# Minibinder variants against a bacterial tail assembly chaperone

Target, a bacterial tail assembly chaperone: MSLTREQILQVDDIKTEIVPVPEWDGEVIVRTMTGTDRDIWDNLLYKEGKVNFLDNTRARLLACTIIDEDDNLVFSEDDIVALGKKSSLAINRIFDVAKRLNGLGSEQIEDLEKNSEETQGEDSISD

Starting binder: SKEEVRRLRKYLRAVLAGYREIKALLKQAKAAGDSKERISQLQDSFDVATFWIRDTRRQLREAMQ

Co-folded model of the target and the binder:
Amino acid sequence: MSLTREQILQVDDIKTEIVPVPEWDGEVIVRTMTGTDRDIWDNLLYKEGKVNFLDNTRARLLACTIIDEDDNLVFSEDDIVALGKKSSLAINRIFDVAKRLNGLGSEQIEDLEKNSEETQGEDSISD
Amino acid sequence: SKEEVRRLRKYLRAVLAGYREIKALLKQAKAAGDSKERISQLQDSFDVATFWIRDTRRQLREAMQ
């Protein structure tokens, strides 16, 4: 039995958590990414056919998960470099919460390596 | 559609390439005894990459239906 439109739209499936940040003399609100937030995150990581997991990876997730009291994202793409220059302890504390609320890094990895060759269904992929 | 499947396969290939790079760097950093901060940074990048692989494969499965 599938869910109805009303059942889906009425469910509150977003979690938030307040994270103290002593380094900034305050706190931030971290949220589960909405579908729209996830699209933003995708666009930050994938550019011109490449994915860069090395450059400001923690700050990129922070920019998609930190909200203000009006439920709006606090940061945008233009802020990522500046965020990356902040205290690593502050960034890590926030990142760990964002990771937990969004289910990152909690899953088994062995199947990823087994299945990587199956994703190459075509031998001649051209630009 | 076929066009969507092609795009997602190209995207998955890029994600897998990034994943392999992070995995190799993490192995090298641990073997070389690099700083705890360097290893932690690489581990976080690795965790993000594994999430992206799983999610891209999910999208690909849906596009192929």
């Amino acid at each position: 039995m599938s869910l109805t439109r009303e059942q889906i739209l009425q469910v509150d499936d977003i979690k938030t958590e307040i994270v103290p940040v002593p380094e900034w003399d305050g706190e931030v609100i971290v949220r589960t990414m909405t579908g729209t937030d996830r699209d933003i995150w995708d666009n930050l990581l994938y550019k011109e056919g490449k994915v860069n997991f090395l450059d400001n990876t923690r700050a990129r997730l922070l920019a998609c998960t930190i909200i203000d009291e009006d439920d709006n994202l606090v940061f945008s793409e233009d802020d990522i470099v500046a965020l990356g220059k902040k205290s690593s302890l502050a960034i890590n504390r926030i990142f760990d919460v964002a990771k937990r609320l969004n289910g990152l890094g909690s899953e088994q990895i062995e199947d990823l390596e087994k299945n990587s060759e199956e994703t190459q269904g075509e031998d001649s992929i051209s630009d | 559609s076929k066009e969507e499947v092609r795009r997602l396969r190209k995207y998955l290939r890029a994600v897998l390439a990034g994943y392999r790079e992070i995995k190799a760097l993490l192995k090298q950093a641990k073997a070389a005894g690099d700083s705890k901060e360097r290893i932690s940074q690489l581990q976080d990048s690795f965790d993000v990459a594994t999430f992206w692989i799983r999610d891209t494969r999910r999208q690909l499965r849906e596009a192929m239906q």

Every structure and effect described here was predicted, and none comes from a binding measurement.

## Helix 2 near target Arg58

Tyr19Lys+Asp44Ile was a far poorer predicted binder than the starting design. Binder Asp44, in helix 2, had formed salt bridges with target Arg58 and Lys99 and rested against Phe95, while binder Tyr19, in helix 1, had only grazed the target. The mutant could not be placed reliably, so neither mutation could be singled out.

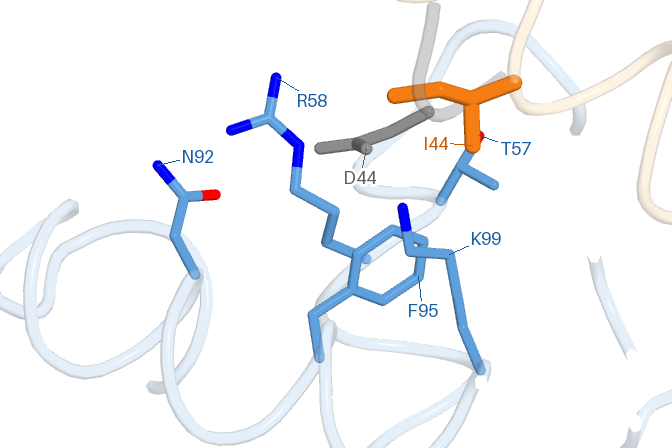
Asp44Ile, with the old side chain in gray, the new one in orange, and target residues including Arg58, Phe95 and Lys99 in blue. The close-ups each come from a single predicted structure, whose polar contacts are dashed; only those that persist from model to model count as bonds in the text.

Glu37Asn, in helix 2, left predicted binding about where it was in the starting design. The glutamate had brushed target Arg58, Ser88 and Asn92, whereas the asparagine made no lasting contact. Binder Ser40 also lost a backbone hydrogen bond to target Arg58, suggesting that these contacts mattered little.

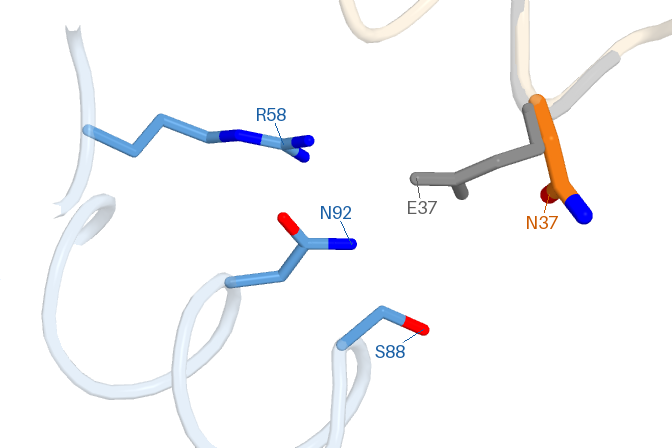
Glu37Asn beside target Arg58, Ser88 and Asn92.

## The target's Glu107–Leu112 loop and charged contacts

Lys30Ile+Ile53Val was predicted to strengthen binding greatly and became the best design so far. In helix 1, Ile30 lightly touched target Ile109, where the lysine had had no stable partner. In helix 2, the shorter Val53 gave up contact with target Leu112. The gain may have been indirect: binder Leu16 now met target Thr119, binder Lys27 paired with target Glu113, and binder Gln43 hydrogen-bonded to the backbone of target Glu107.

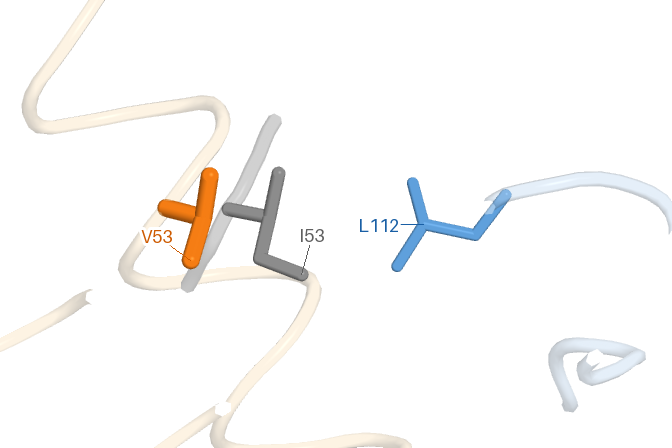
Ile53Val beside target Leu112.

Added to that design, Arg54His in helix 2 was expected to reduce affinity. The arginine had formed a salt bridge with target Glu107, while the histidine lay against target Leu112 instead. A shorter, mostly neutral side chain probably suited this acidic loop less well.

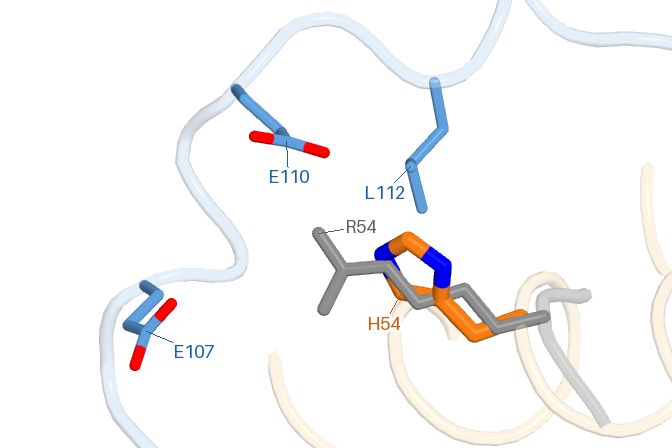
Arg54His with target Glu107, Glu110 and Leu112.

Gln43Leu, also in helix 2, made little difference to predicted binding and was not kept. Leucine lacks the amide that had hydrogen-bonded to the backbone of target Glu107, and it only skimmed that residue. Either the bond was worth little, or a new salt bridge between binder Glu37 and target Arg58 offset its loss.

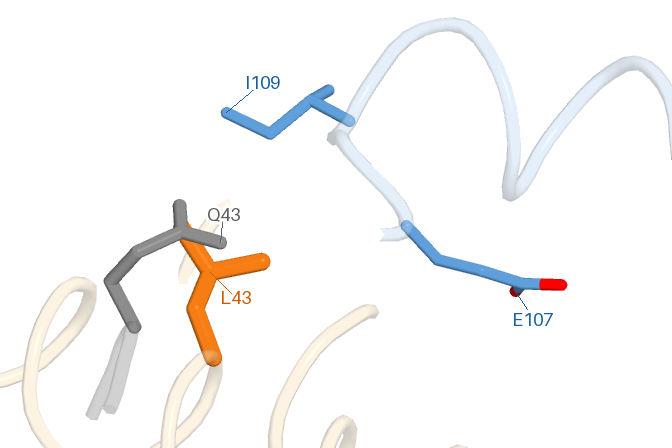
Gln43Leu near target Glu107 and Ile109.

Asp55Gln was predicted to weaken binding sharply. This helix 2 aspartate had formed a salt bridge with target Arg38. Glutamine still reached the arginine but offered no negative charge, which suggests that charge pairing mattered more here than contact alone.

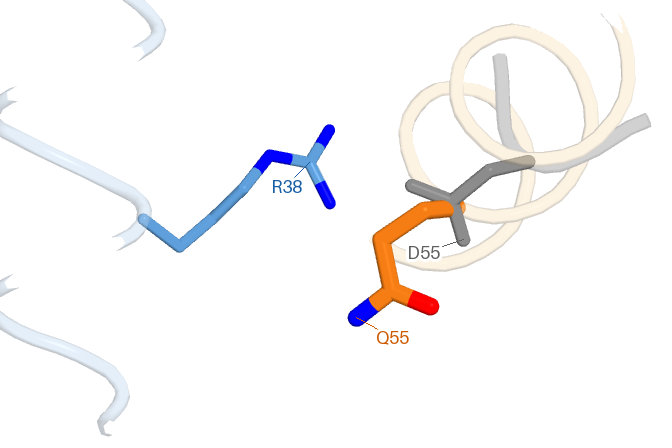
Asp55Gln facing target Arg38.

Arg6Lys+Ser40Tyr was a poorer predicted binder than the best design so far. Early in helix 1, Arg6 had formed a salt bridge with target Asp127, which the shorter lysine did not maintain despite its matching charge. In helix 2, Tyr40 only brushed target Asn92, much as the serine had. The lost bridge is a plausible cause, though neither mutation was tried alone.

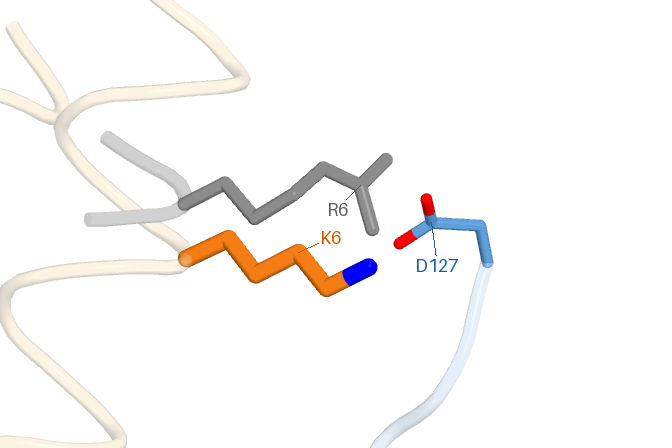
Arg6Lys near target Asp127.

## The patch at target Phe53 and Leu54

Ala49Ser, in helix 2, was expected to enhance affinity and was carried forward. Both small side chains sat against target Phe53, so the local contact did not explain the gain. Elsewhere, binder Ser40 regained hydrogen bonding to target Arg58, and binder Arg13 replaced Leu16 against target Thr119.

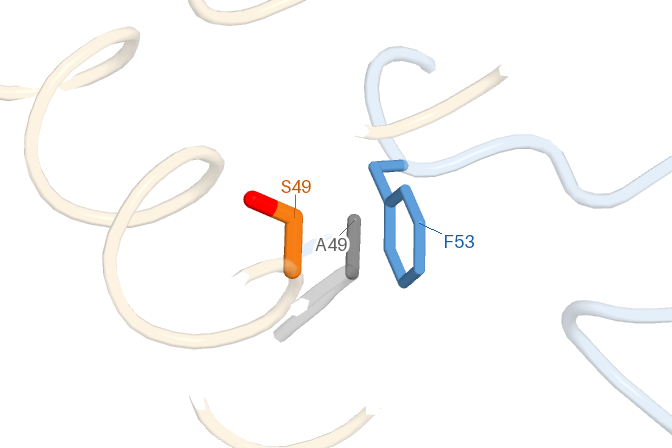
Ala49Ser beside target Phe53.

With Val15Phe+Leu26Ile, both in helix 1, predicted binding was greatly diminished. Binder Val15 had rested on target Phe53 and binder Leu26 on target Ile109, but the mutant gave no trustworthy model of the complex. A phenyl ring may have been too bulky for the valine's space, although the altered branching at position 26 could also have contributed.

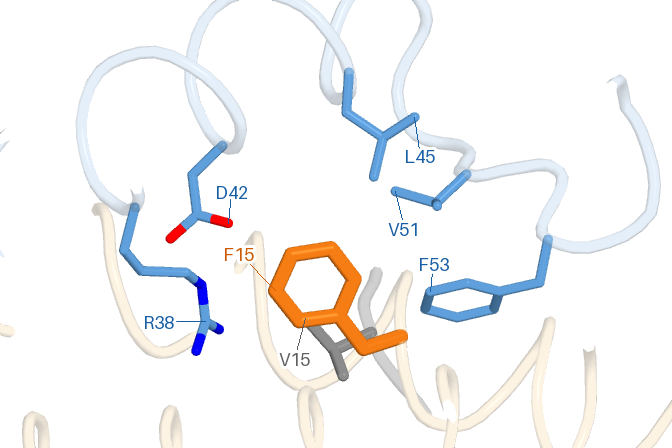
Val15Phe among target residues including Leu45, Val51 and Phe53.

Ile22Leu+Glu37His was expected to reduce affinity substantially. In helix 1, Leu22 met target Phe53 and Leu54 as the isoleucine had. In helix 2, His37 grazed target Arg58 and Ser88, where the glutamate had had no steady partner. Binder Phe46 lost contact with target Gln108, but these small shifts did not account for so large a drop.

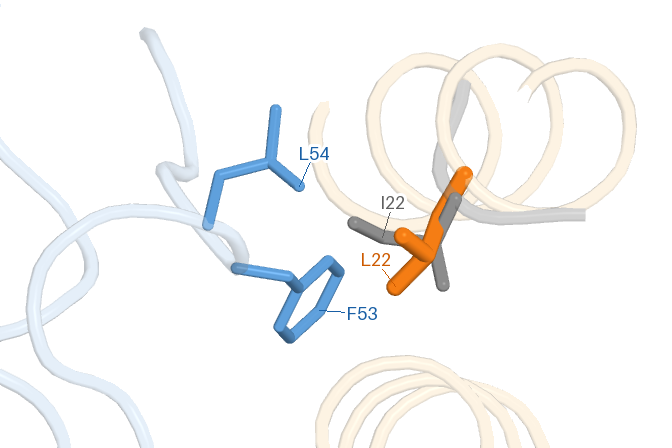
Ile22Leu with target Phe53 and Leu54.

## Along the binding face of helix 2

Phe46Leu+Thr50Ser made a much poorer predicted binder. The ring of binder Phe46 had spanned target Glu107, Gln108 and Ile109, and binder Thr50 had met target Glu107 and Leu112. Both smaller replacements hardly reached this loop, and binder Lys23, Leu26 and Lys27 also lost their hold on target Ile109. Side-chain bulk here may have helped seat the loop against both helices.

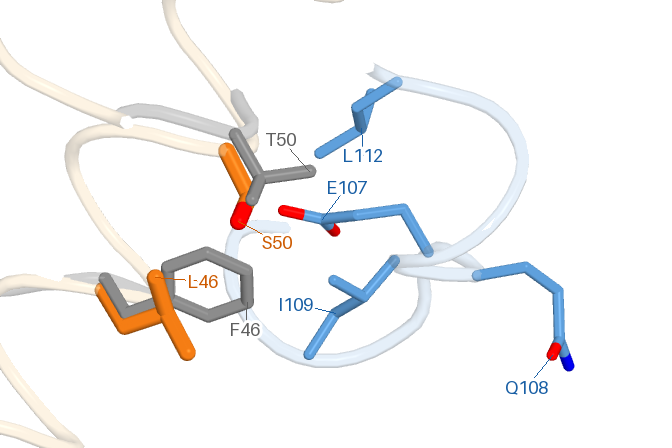
Phe46Leu+Thr50Ser with target Glu107, Gln108, Ile109 and Leu112.

Phe51Ser+Arg54Glu was predicted to diminish binding severely. Binder Phe51 had nestled against target Arg38, Trp41 and Leu104, of which the serine kept only Leu104. Reversing the charge at binder position 54 removed the salt bridge to target Glu107. Both losses probably counted, but their shares could not be separated.

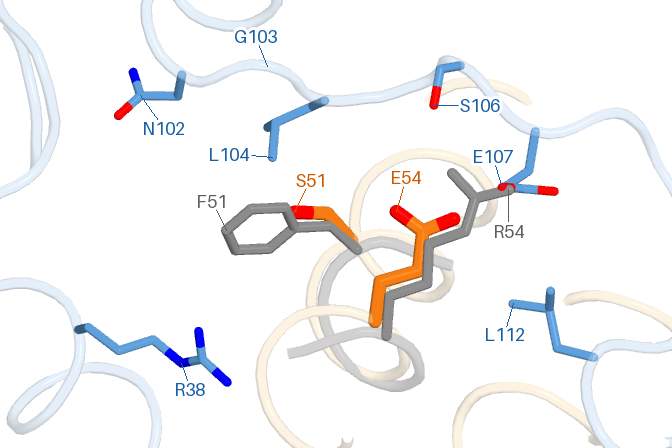
Phe51Ser+Arg54Glu with target residues including Arg38, Leu104, Ser106 and Glu107.

Glu37Thr+Ser40Arg left expected affinity essentially unchanged and was not kept. Binder position 37 had no lasting contact before or after. Arg40 traded the serine's hydrogen bonds to target Arg58 for a salt bridge with target Asp96 and contact with Asn92. It also brought positive charge close to Arg58, so gains and costs may have cancelled.

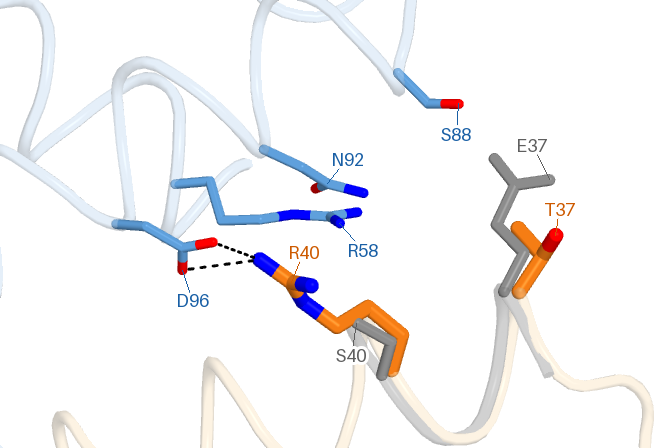
Glu37Thr+Ser40Arg near target Arg58, Ser88, Asn92 and Asp96.

## Around target Trp41, Leu45 and Phe53

Gly18Trp+Thr50Trp was predicted to weaken binding greatly. Gly18, in helix 1, had lain just within reach of target Val51 and Phe53, and Thr50, in helix 2, had sat against target Glu107 and Leu112. No reliable complex emerged for the mutant, perhaps because one or both sites lacked room for an indole ring.

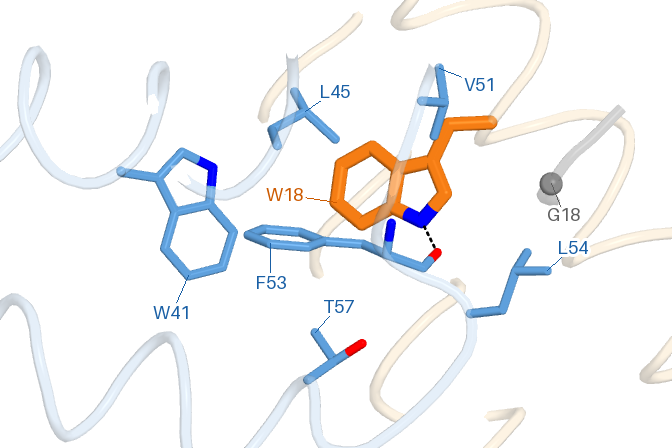
Gly18Trp among target residues including Trp41, Val51, Phe53 and Leu54.

Ile22Val+Trp52Phe was predicted to boost binding and became the best design so far. Val22, in helix 1, stayed against target Phe53 and Leu54. Phe52, in helix 2, kept the tryptophan's contacts with target Trp41, Leu45 and Phe53, but not those with Asp42 and Val51. Binder Tyr11 now reached target Val51, and binder Glu21 reached target Leu54. The smaller side chains may have let their neighbours settle closer, though neither mutation was isolated.

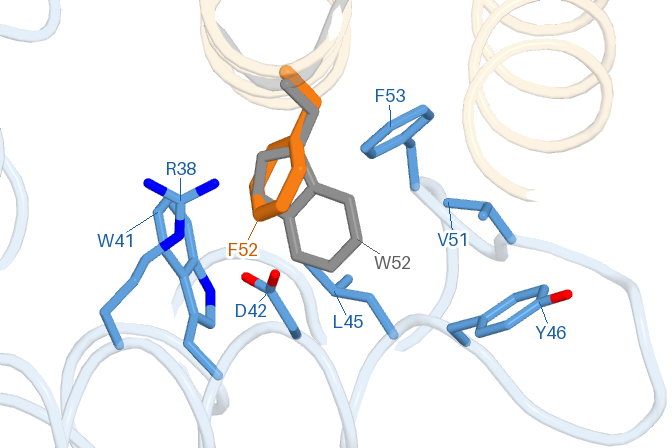
Trp52Phe with target residues including Trp41, Asp42, Leu45, Val51 and Phe53.

Arg13Tyr+Ser49Leu was a far poorer predicted binder than that design. In helix 1, Arg13 had touched target Thr119 and formed a salt bridge with Asp123, while Ser49 in helix 2 had sat against target Phe53. The mutant's position on the target was uncertain. The lost charge, crowding by the leucine, or both could have been responsible.

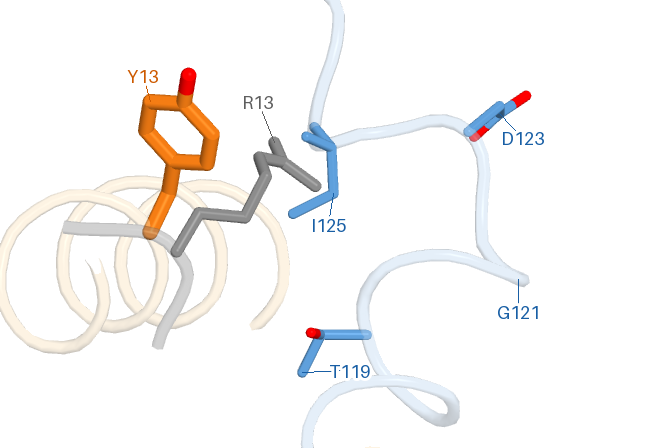
Arg13Tyr near target Thr119, Gly121, Asp123 and Ile125.

Asp44Ala+Phe52His, both in helix 2, had little effect on expected affinity and was not kept. Ala44 lost the salt bridges to target Arg58 and Lys99 but still touched Arg58 and Phe95. His52 met target Trp41, Leu45 and Phe53, as the phenylalanine had. Removing a negative charge from beside target Asp96 may have compensated for the missing bridges.

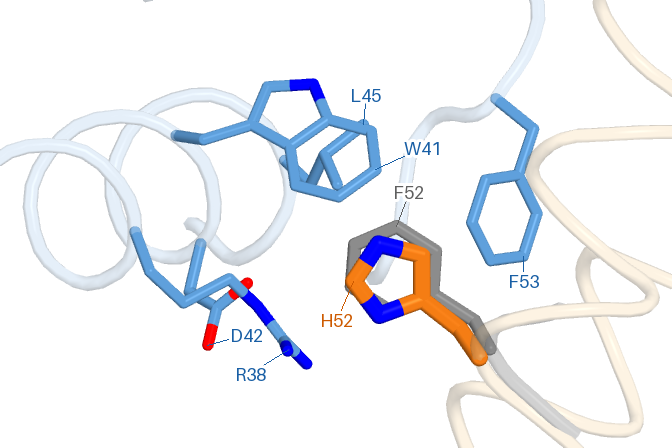
Phe52His with target residues including Trp41, Leu45 and Phe53.

## The whole interface

The best design overall carried Ile22Val+Lys30Ile+Ala49Ser+Trp52Phe+Ile53Val. It was a far better predicted binder than the starting design, and its interface was modelled with confidence.

Final binder: SKEEVRRLRKYLRAVLAGYREVKALLKQAIAAGDSKERISQLQDSFDVSTFFVRDTRRQLREAMQ

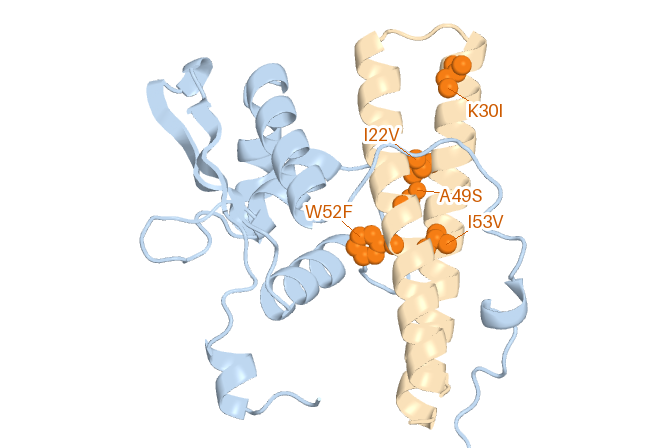
The final complex, with the target in pale blue, the binder in pale orange, and side chains that differ from the start as orange spheres.

The predictions favor a closely fitted, largely hydrophobic surface over target Trp41, Leu45, Phe53 and Leu54. On the binder, this means compact side chains such as valine at 15, 22 and 48, a small serine at 49, and rings at 51 and 52, with some latitude in ring type at 52. Along the target's Glu107–Leu112 loop, they favor keeping binder Phe46 and Thr50, together with the Ile30 and Val53 pair.

The best-supported charges are a negative one at binder position 55, facing target Arg38, and a positive one at 54, facing target Glu107. Binder positions 37, 40, 43 and 44 each accepted at least one replacement with little predicted change. The predictions argue against neutralizing positions 54 or 55. On the evidence of paired mutations only, they also disfavor shrinking the side chains at 46, 50 and 51 or adding bulk at 15, 18, 49 and 50.